# Antibody Fv variants against a Solimonas SH3b domain-containing protein

The target is an SH3b domain-containing protein from Solimonas.

Target sequence: MKRILWAAVLAGLVLPAQARLPVMIVAPPVVAPPPALMPGPAKTRQATVLRARPQHQSTVEGPVPAGAGLKLQVRQSNRDGAWWYTEYQHYSGWVQESALSQ

Starting Fv, with VH and VL each numbered sequentially: VH: EVQLLESGGGVVQPGGSLRLSCAASGFTISDSSMNWVRQAPGRGLEWVSAIPDYAGITYYADSVKGRFTISRDNSKNTLYLQMNSLRAEDTAVYYCAKDEGVYTEYGSDLYIDYWGQGTLVTVSS VL: DIVMTQSPLSLPVTPGEPASISCRSSQSLLRLSGYNLLDWYLQKPGQSPQLLIYLASNRASGVPDRFSGSGSGTDFTLKISRVEAEDVGVYYCMQSRRRPHTFGQGTRLEIK

The two are predicted to dock like this:
């Protein structure tokens, strides 16, 4: 599933030396919310950990390096964000969705 | 060619300490998950400890947790096991063991592909 | 802890005959990757263990094709199609699905 990239183009029209108009803030293109990740293959964008519970303070089950492949199973969303249950090597646990890409 | 050579075994009294070394050659030790596995005389194999290739988190069997510490020195390409508060039941041949990985889009799966020759630790009064 | 149970524990075999060793786990060893984290090792007399089969069914480098592994989930089998004298030793299965990693009790293969 592709992420939508947007580019803000700031077009400053240079008027005669007496006035600089405010930088025309081009509204960013209407960006559809990034598609939710789906069950299936994903990669880590940076080093992260699997946790026993989908919470920031939960016990670390084990580390996951950057660029690692994971199979996302079940999603859970709460006050600490969105989390996926998965496995890596010898351990299982919850990884933050913000650390993943598809 | 991968080689693992354990050293530092010997006879020690209960309550004593010993430090085992495992000199690695044929690969960079920091690129692999490493294990210690032991075998009491005439007995089966028991996993003792592991250290992953990409983090400082270490793992221990309950029978040794709090008494043993696994570590490595990447500049010397050497794995260590510091054993404190030794007991008679720690008497065993200790093997250094290297993991190898199978990597797919669904993750990484590890298995031990090489073992050292072992070093004997005897804990007796 | 995952308990690994091997059978038989003693396996006398006539040379040239097949041998089969069973390994059962108390929990599934199947990973989301589709691999089973079950390995087989041979410890010949006086030697350190050596890898025979990894991830249930893959022969390690240099292992003769008379050795094969099969099974999934909780039930696994190592087969030797024609036993040779050099196959004498103790065979261990090991799970690495969860820590602590655990071994079966060992199967001593001997020539009758």
């Amino acid at each position: 599933m592709k992420r939508i990239l947007w580019a803000a183009v700031l077009a400053g029209l240079v008027l005669p030396a007496q006035a600089r108009l405010p930088v025309m803030i081009v509204a960013p293109p209407v960006v559809a919310p990034p598609p939710a990740l789906m069950p299936g293959p994903a990669k880590t964008r940076q080093a992260t950990v699997l946790r026993a519970r989908p919470q920031h303070q939960s016990t670390v089950e084990g580390p996951v390096p950057a660029g690692a492949g994971l199979k996302l199973q079940v999603r859970q969303s709460n006050r600490d964000g969105a989390w996926w249950y998965t496995e890596y090597q010898h351990y299982s646990g919850w990884v933050q969705e913000s650390a993943l890409s598809q | 060619e991968v080689q693992l050579l354990e050293s530092g075994g010997g006879v020690v009294q209960p309550g004593g300490s010993l430090r085992l070394s495992c000199a690695a050659s044929g690969f960079t030790i920091s690129d692999s998950s490493m294990n210690w596995v032991r075998q009491a005389p005439g007995r089966g194999l028991e996993w003792v400890s592991a250290i992953p290739d990409y983090a400082g988190i270490t793992y221990y069997a309950d029978s040794v947790k709090g008494r043993f510490t696994i570590s490595r020195d990447n500049s010397k390409n050497t794995l260590y096991l510091q054993m404190n508060s030794l007991r008679a039941e720690d008497t065993a041949v200790y093997y250094c063991a290297k993991d190898e990985g199978v990597y797919t889009e669904y993750g990484s799966d590890l298995y031990i592909d090489y073992w050292g020759q072992g070093t004997l630790v005897t804990v007796s009064s | 802890d995952i308990v690994m149970t091997q059978s038989p524990l003693s396996l006398p075999v006539t040379p040239g005959e097949p041998a089969s060793i069973s390994c059962r786990s108390s929990q599934s060893l199947l990973r989301l990757s589709g691999y089973n984290l079950l390995d087989w090792y041979l410890q010949k007399p006086g030697q350190s263990p050596q890898l025979l089969i990894y991830l249930a069914s893959n022969r390690a480098s240099g292992v003769p094709d008379r050795f094969s592994g099969s099974g999934s989930g909780t039930d696994f089998t190592l087969k030797i199609s024609r036993v040779e004298a050099e196959d004498v030793g103790v065979y261990y299965c090991m799970q690495s699905r969860r820590r602590p990693h655990t071994f079966g009790q060992g199967t001593r293969l001997e020539i009758k």

All structures and binding outcomes here are computational predictions, and none has been measured experimentally.

## The light chain at His90 and Glu87

The first mutant has aspartate in place of VL His101, a CDR-L3 residue that rests against the target's His90. It scores above the starting design and becomes the best design so far. Asp101 forms a hydrogen bond with His90, while VL Ser96 gains contact with that histidine and VH Tyr59 with the target's Tyr91. A carboxylate is a good acceptor for an imidazole NH, which probably makes it the more suitable partner.

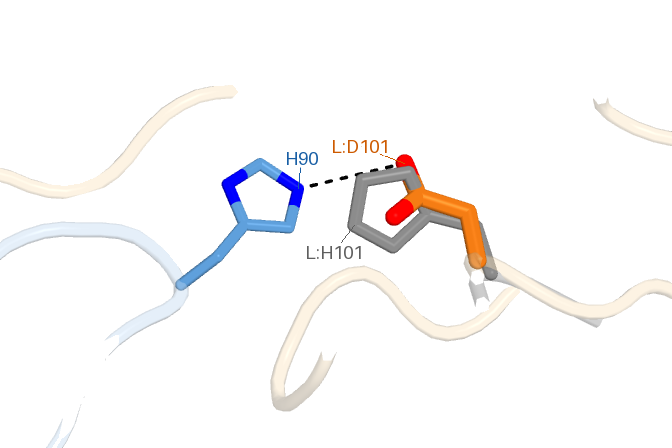
Aspartate in place of VL His101 beside the target's His90, with the old side chain in gray, the new one in orange and the target in blue. Only one of the repeated predictions is pictured each time, with dashes for its possible hydrogen bonds; a bond that most other predictions lack is treated as absent in the text.

The next mutant combines phenylalanine in place of VL Leu32 with valine in place of VL Leu37, both in CDR-L1. Leu32 lies against the target's Lys71, Thr86 and Glu87 and hydrogen-bonds to Glu87 through its backbone, whereas Leu37 has no stable contact. Computed binding goes up, and both replacements are carried forward. Phe32 keeps those interactions and also reaches the target's Gln73 and Tyr85, and VH Ser108 now lies against Gln89. Val37 remains out of contact. The broader ring may help, but neither replacement is tested alone.

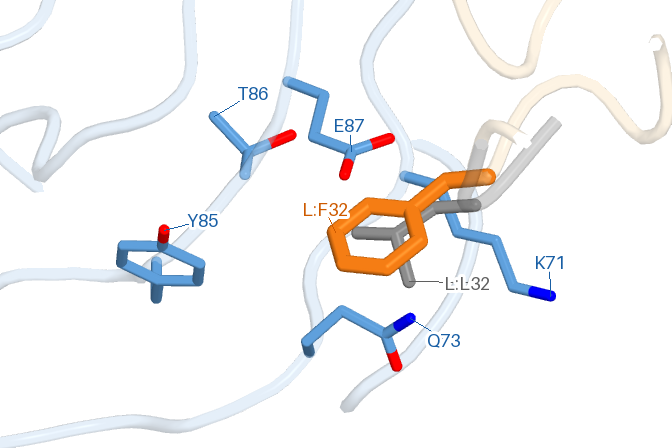
Phenylalanine in place of VL Leu32, with the target's Lys71, Gln73, Tyr85, Thr86 and Glu87.

## The heavy chain at Gln89 and Pro63

Threonine in place of VH Ser108 adds a methyl group in CDR-H3. The serine sits against the target's Tyr88 and Gln89 and hydrogen-bonds to Gln89, including backbone to backbone. The mutant scores far below the best design so far. Thr108 only grazes the target's Gly69, Tyr88 and Gln89. Although VH Tyr54 gains a hydrogen bond to Tyr91, VH Tyr59 loses its packing there and VH Glu105 loses a backbone bond to the target's Leu70. The site seems too tight for a branched side chain.

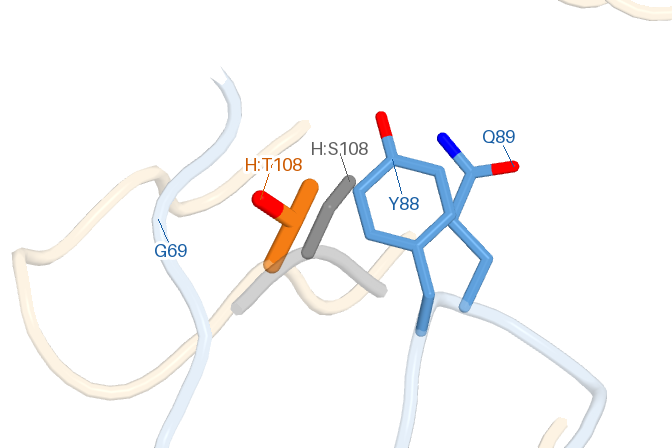
Threonine in place of VH Ser108, with the target's Gly69, Tyr88 and Gln89.

Another mutant has leucine in place of VH Ile29, phenylalanine in place of VH Tyr54 and histidine in place of VL Asp101. Ile29 makes no lasting contact, and Asp101 bonds to His90. Tyr54, in CDR-H2, covers the target's Pro63, Val64, Pro65 and Tyr88 and hydrogen-bonds to Gln89 and the Pro63 backbone. The result is a large predicted loss. Phe54 keeps the packing without the hydrogen bonds, His101 merely touches His90, and Leu29 stays out of contact. VH Ser108 also loses packing and a hydrogen bond at Gln89, and VH Tyr59 its packing on Tyr91. Undoing the earlier aspartate plausibly contributes, though the three effects cannot be separated.

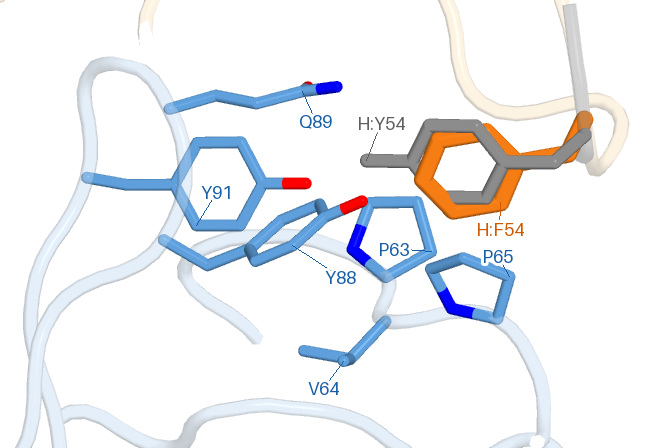
Phenylalanine in place of VH Tyr54, with the target's Pro63, Val64, Pro65, Tyr88, Gln89 and Tyr91.

## The segment from Glu87 to Tyr91

Glutamate in place of VL Arg31 reverses a charge in CDR-L1. The arginine lies along the target's Glu87 and Gln89, forming a salt bridge with the former and a hydrogen bond with the backbone of the latter. This mutant is far inferior by the score, and the model cannot place it on the target with confidence. Losing the salt bridge is a likely cause, perhaps compounded by repulsion from Glu87.

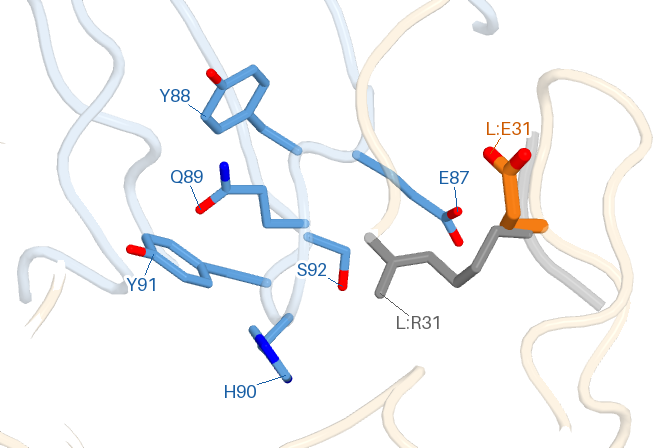
Glutamate in place of VL Arg31, with the target's Glu87 through Ser92.

Tyrosine in place of VL Arg31 is then paired with asparagine in place of VL Ser96. The arginine bridges to Glu87, and the serine touches His90 and bonds to it through its backbone. The pair comes out far behind in the prediction, with no reliable binding geometry. Tyrosine can donate a hydrogen bond but has no positive charge to offer Glu87. The asparagine's share is unknown.

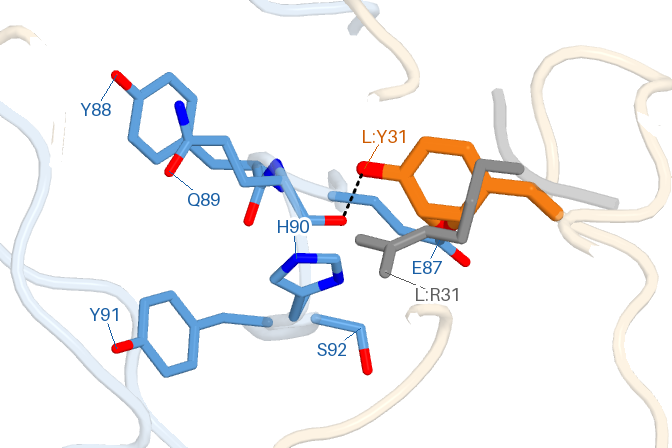
Tyrosine in place of VL Arg31, with the target's Glu87 through Ser92.

Threonine in place of VL Arg31 puts a short, neutral side chain where the arginine meets Glu87 and Gln89. Computed binding drops steeply, and the Fv's position becomes uncertain. Since threonine brings no repelling charge, the absence of the arginine appears to be damaging in itself.

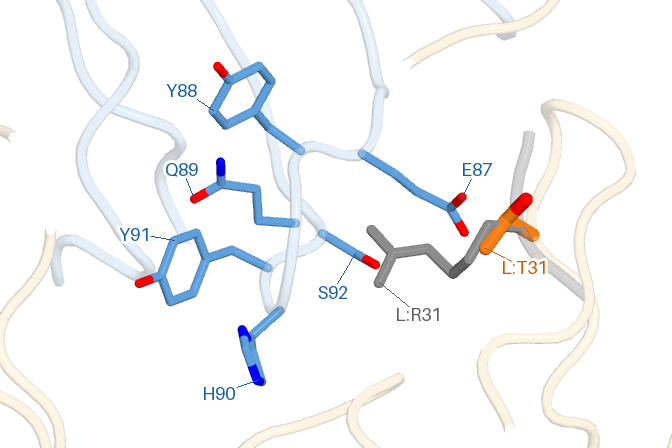
Threonine in place of VL Arg31, laid onto the earlier design's pose, with the target's Glu87 through Ser92.

In CDR-L3, a mutant has leucine in place of VL Arg99, which both touches His90 and hydrogen-bonds to it. It scores well below the best design so far. The Fv adopts a different orientation, in which Leu99 has no consistent target contact. Leucine's side chain cannot form hydrogen bonds, so the arginine's polar contact may help hold the original arrangement.

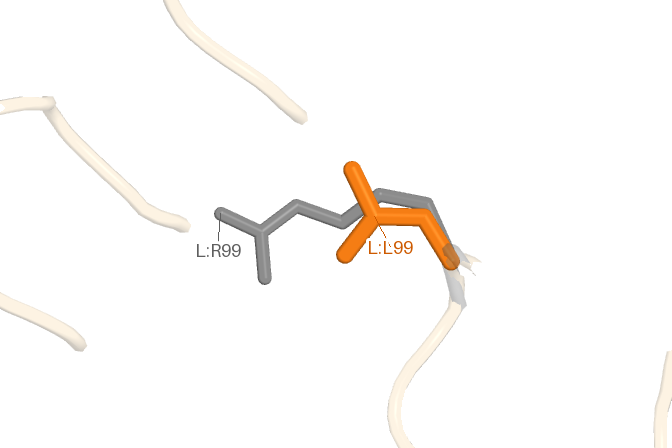
Leucine in place of VL Arg99, with the earlier binder laid onto the new pose and no target residue near enough to draw.

Glycine in place of VL Arg31 removes the side chain that reaches Glu87 and Gln89. The predicted loss is large, and no dependable complex emerges. Glycine leaves ample room, so side-chain crowding is unlikely to be what the variants at this position have in common.

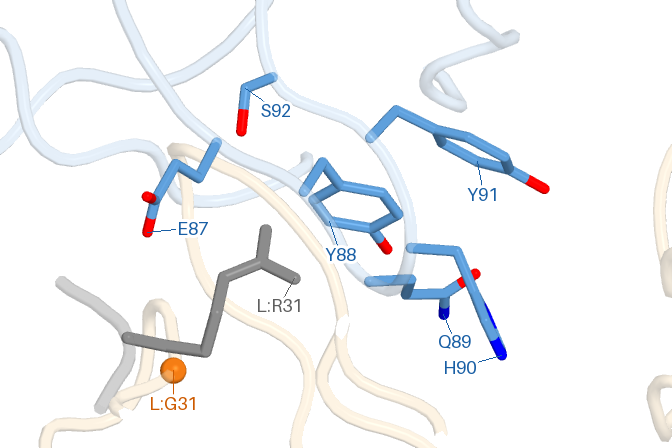
Glycine in place of VL Arg31, laid onto the earlier design's pose, with the target's Glu87 through Ser92.

Phenylalanine in place of VH Ser108 comes together with threonine in place of VL Arg99, altering hydrogen-bond partners of Gln89 and His90, respectively. The mutant falls far behind in the prediction and cannot be positioned reliably. A ring probably fits poorly where even threonine is disfavored, and the short residue at VL 99 may not reach His90. Either could account for the result.

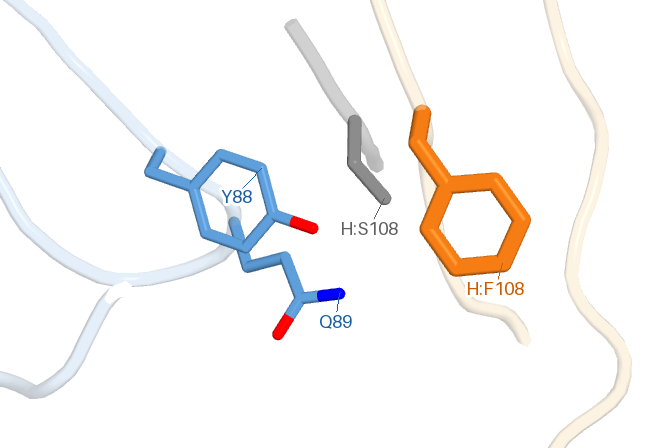
Phenylalanine in place of VH Ser108, laid onto the earlier design's pose, with the target's Tyr88 and Gln89.

## The Pro63 patch and the neighboring strand

The next mutant carries leucine in place of VH Tyr54 and glutamine in place of VL Ser96. The tyrosine covers Pro63 to Pro65 and Tyr88, with hydrogen bonds to Pro63 and Gln89, and the serine contacts His90. Computed binding is essentially unchanged, and neither replacement is kept. Leu54 retains the packing on Pro63 to Pro65 but loses Tyr88 and the hydrogen bonds. Gln96 touches and hydrogen-bonds to His90, while VH Leu110 loses contact with it. Nonpolar cover of the proline-rich patch may be sufficient, although the two replacements could be offsetting each other.

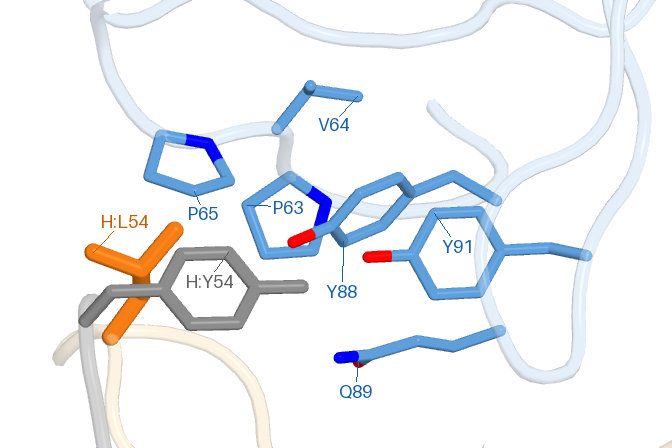
Leucine in place of VH Tyr54, with the target's Pro63, Val64, Pro65, Tyr88, Gln89 and Tyr91.

A triple mutant has phenylalanine in place of VH Tyr59, glycine in place of VH Ser108 and asparagine in place of VL Arg31. Tyr59 touches and hydrogen-bonds to Tyr91, Ser108 bonds to Gln89, and Arg31 pairs with Glu87. By the score it is greatly inferior, and its placement is unresolved. Two hydroxyls and a positive charge disappear at once. Losing the arginine could suffice, so little can be inferred about the VH replacements.

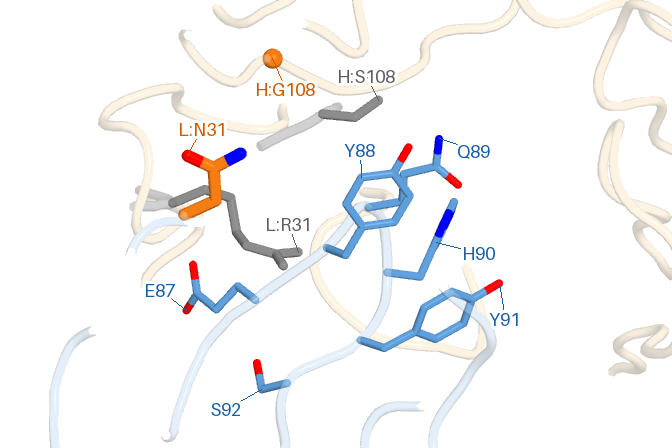
Asparagine in place of VL Arg31 and glycine in place of VH Ser108, laid onto the earlier design's pose, with the target's Glu87 through Ser92.

Tyrosine in place of VH Leu110 is combined with proline in place of VL Arg31. The leucine, in CDR-H3, rests on Gln89 and His90, and the arginine binds Glu87 and the Gln89 backbone. Computed binding goes down sharply, with no trustworthy pose. Proline cannot form the salt bridge and may distort CDR-L1, which obscures any effect of the tyrosine.

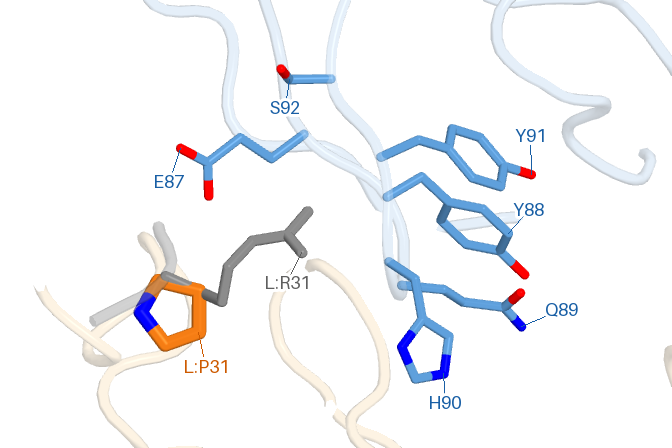
Proline in place of VL Arg31, with the target's Glu87 through Ser92.

Methionine in place of VL Arg31 keeps a long, flexible side chain beside Glu87 and Gln89. The mutant scores far below the best design so far, and the model finds no convincing arrangement. Length and nonpolar contact apparently cannot stand in for the charged, hydrogen-bonding guanidinium group.

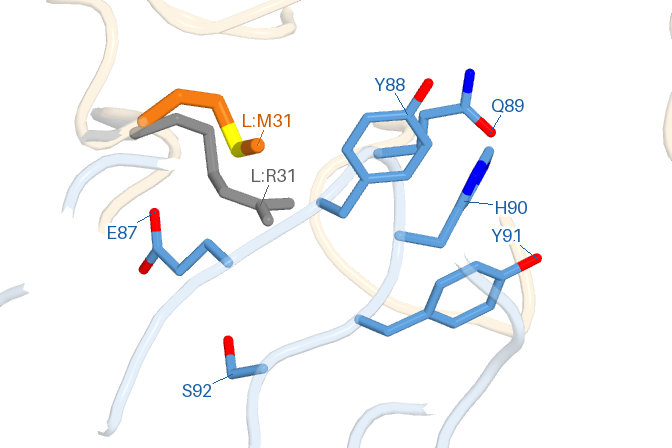
Methionine in place of VL Arg31, laid onto the earlier design's pose, with the target's Glu87 through Ser92.

## The Gly69–Lys71 strand and surrounding contacts

Two adjacent CDR-H3 residues change next, with proline in place of VH Tyr106 and tryptophan in place of VH Gly107. Tyr106 lies against the target's Pro41 and Lys71, and Gly107 bonds backbone to backbone with Gly69. A large predicted loss follows, and the binding mode is uncertain. Proline lacks a backbone NH and tryptophan adds bulk where the main chains meet, so either might disrupt the pairing with this strand.

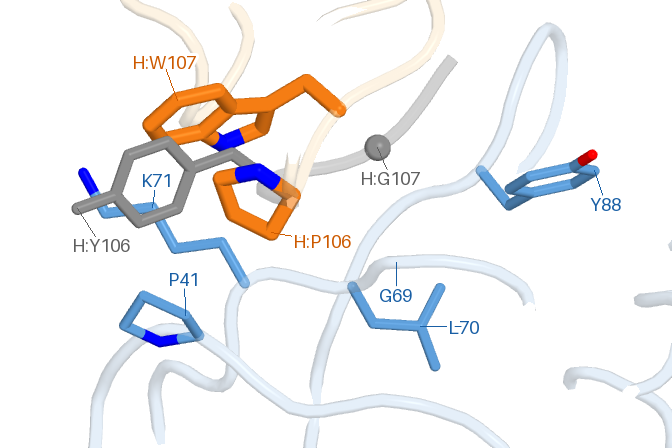
Proline in place of VH Tyr106 and tryptophan in place of VH Gly107, with the target's Pro41, Gly69, Leu70, Lys71 and Tyr88.

Serine in place of VH Tyr54, methionine in place of VL Arg31 and leucine in place of VL Arg99 together alter residues that contact the Pro63 patch, Glu87 and His90. This mutant comes out far behind in the prediction. The Fv sits differently, with Met31 against the target's Glu61, Leu99 against its Arg53, and Ser54 lacking a stable partner. Each VL replacement is strongly unfavorable alone, so the serine's effect cannot be judged.

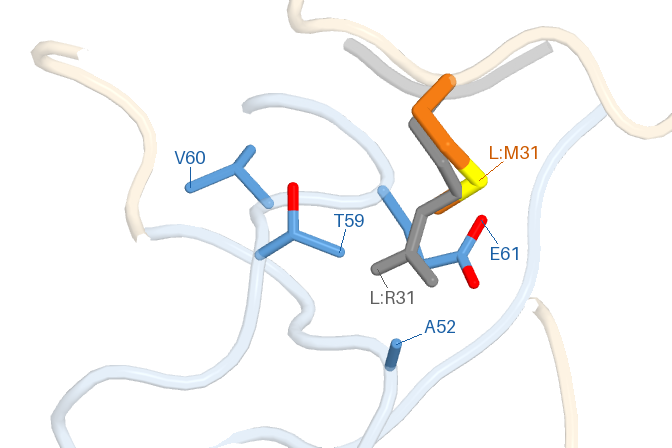
Methionine in place of VL Arg31, with the earlier binder laid onto the new pose, and the target's Ala52, Thr59, Val60 and Glu61.

A further mutant has phenylalanine in place of VH Tyr54, isoleucine in place of VH Tyr106 and leucine in place of VL Phe32. Tyr54 covers the Pro63 patch and bonds to Pro63 and Gln89, Tyr106 touches Pro41 and Lys71, and Phe32 spans Lys71, Gln73 and Tyr85 to Glu87. It is superior by the score, and all three replacements are retained. Ile106 keeps the tyrosine's contacts and adds a backbone-to-backbone hydrogen bond with Lys71. Phe54 still covers Pro63 to Pro65 but gives up Tyr88 and the hydrogen bonds, Leu32 loses only Tyr85, and VH Glu105 no longer touches Pro41. Isoleucine favors an extended backbone and may improve the strand pairing, though its effect is not isolated. The result also suggests that the hydroxyl at VH 54 and the ring at VL 32 are dispensable.

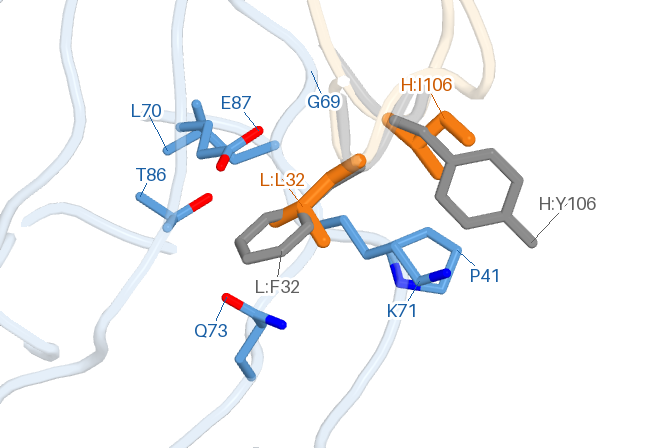
Leucine in place of VL Phe32 and isoleucine in place of VH Tyr106, with the target's Pro41, Gly69, Leu70, Lys71, Gln73, Thr86 and Glu87.

## The interface as a whole

This mutant is the best design overall. It scores far above the starting design, and its interface is predicted with confidence. It differs from the start by VH Phe54, VH Ile106, VL Val37 and VL Asp101.

Final sequence: VH: EVQLLESGGGVVQPGGSLRLSCAASGFTISDSSMNWVRQAPGRGLEWVSAIPDFAGITYYADSVKGRFTISRDNSKNTLYLQMNSLRAEDTAVYYCAKDEGVYTEIGSDLYIDYWGQGTLVTVSS VL: DIVMTQSPLSLPVTPGEPASISCRSSQSLLRLSGYNVLDWYLQKPGQSPQLLIYLASNRASGVPDRFSGSGSGTDFTLKISRVEAEDVGVYYCMQSRRRPDTFGQGTRLEIK

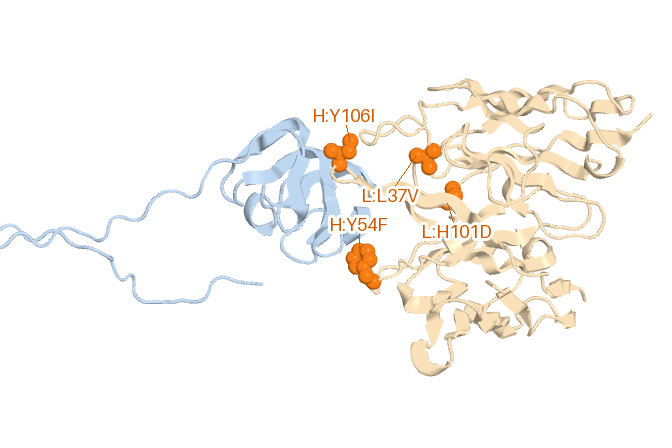
The whole final complex, with the target in pale blue, the binder in pale orange and the side chains that differ from the start as orange spheres.

The predictions favor a binder that meets the target's Glu87 to Tyr91 with specific polar groups. Glu87 calls for arginine at VL 31, accompanied by a second salt bridge from VL Arg97, which was never varied. His90 is best served by hydrogen bonds from VL Arg99 and Asp101, and Gln89 by a small serine at VH 108.

Beside this polar core, the models favor backbone pairing of VH 105 to 107 with the target's Gly69 to Lys71, with isoleucine at 106 and glycine at 107 in the best design. They also favor hydrophobic cover, from phenylalanine or possibly leucine at VH 54 over Pro63 to Pro65, and from leucine or phenylalanine at VL 32 near Lys71 and Thr86. The changes to avoid, by these predictions, are neutral or acidic residues at VL 31, loss of the arginine at VL 99, branching or bulk at VH 108, and the proline–tryptophan pair at VH 106 and 107.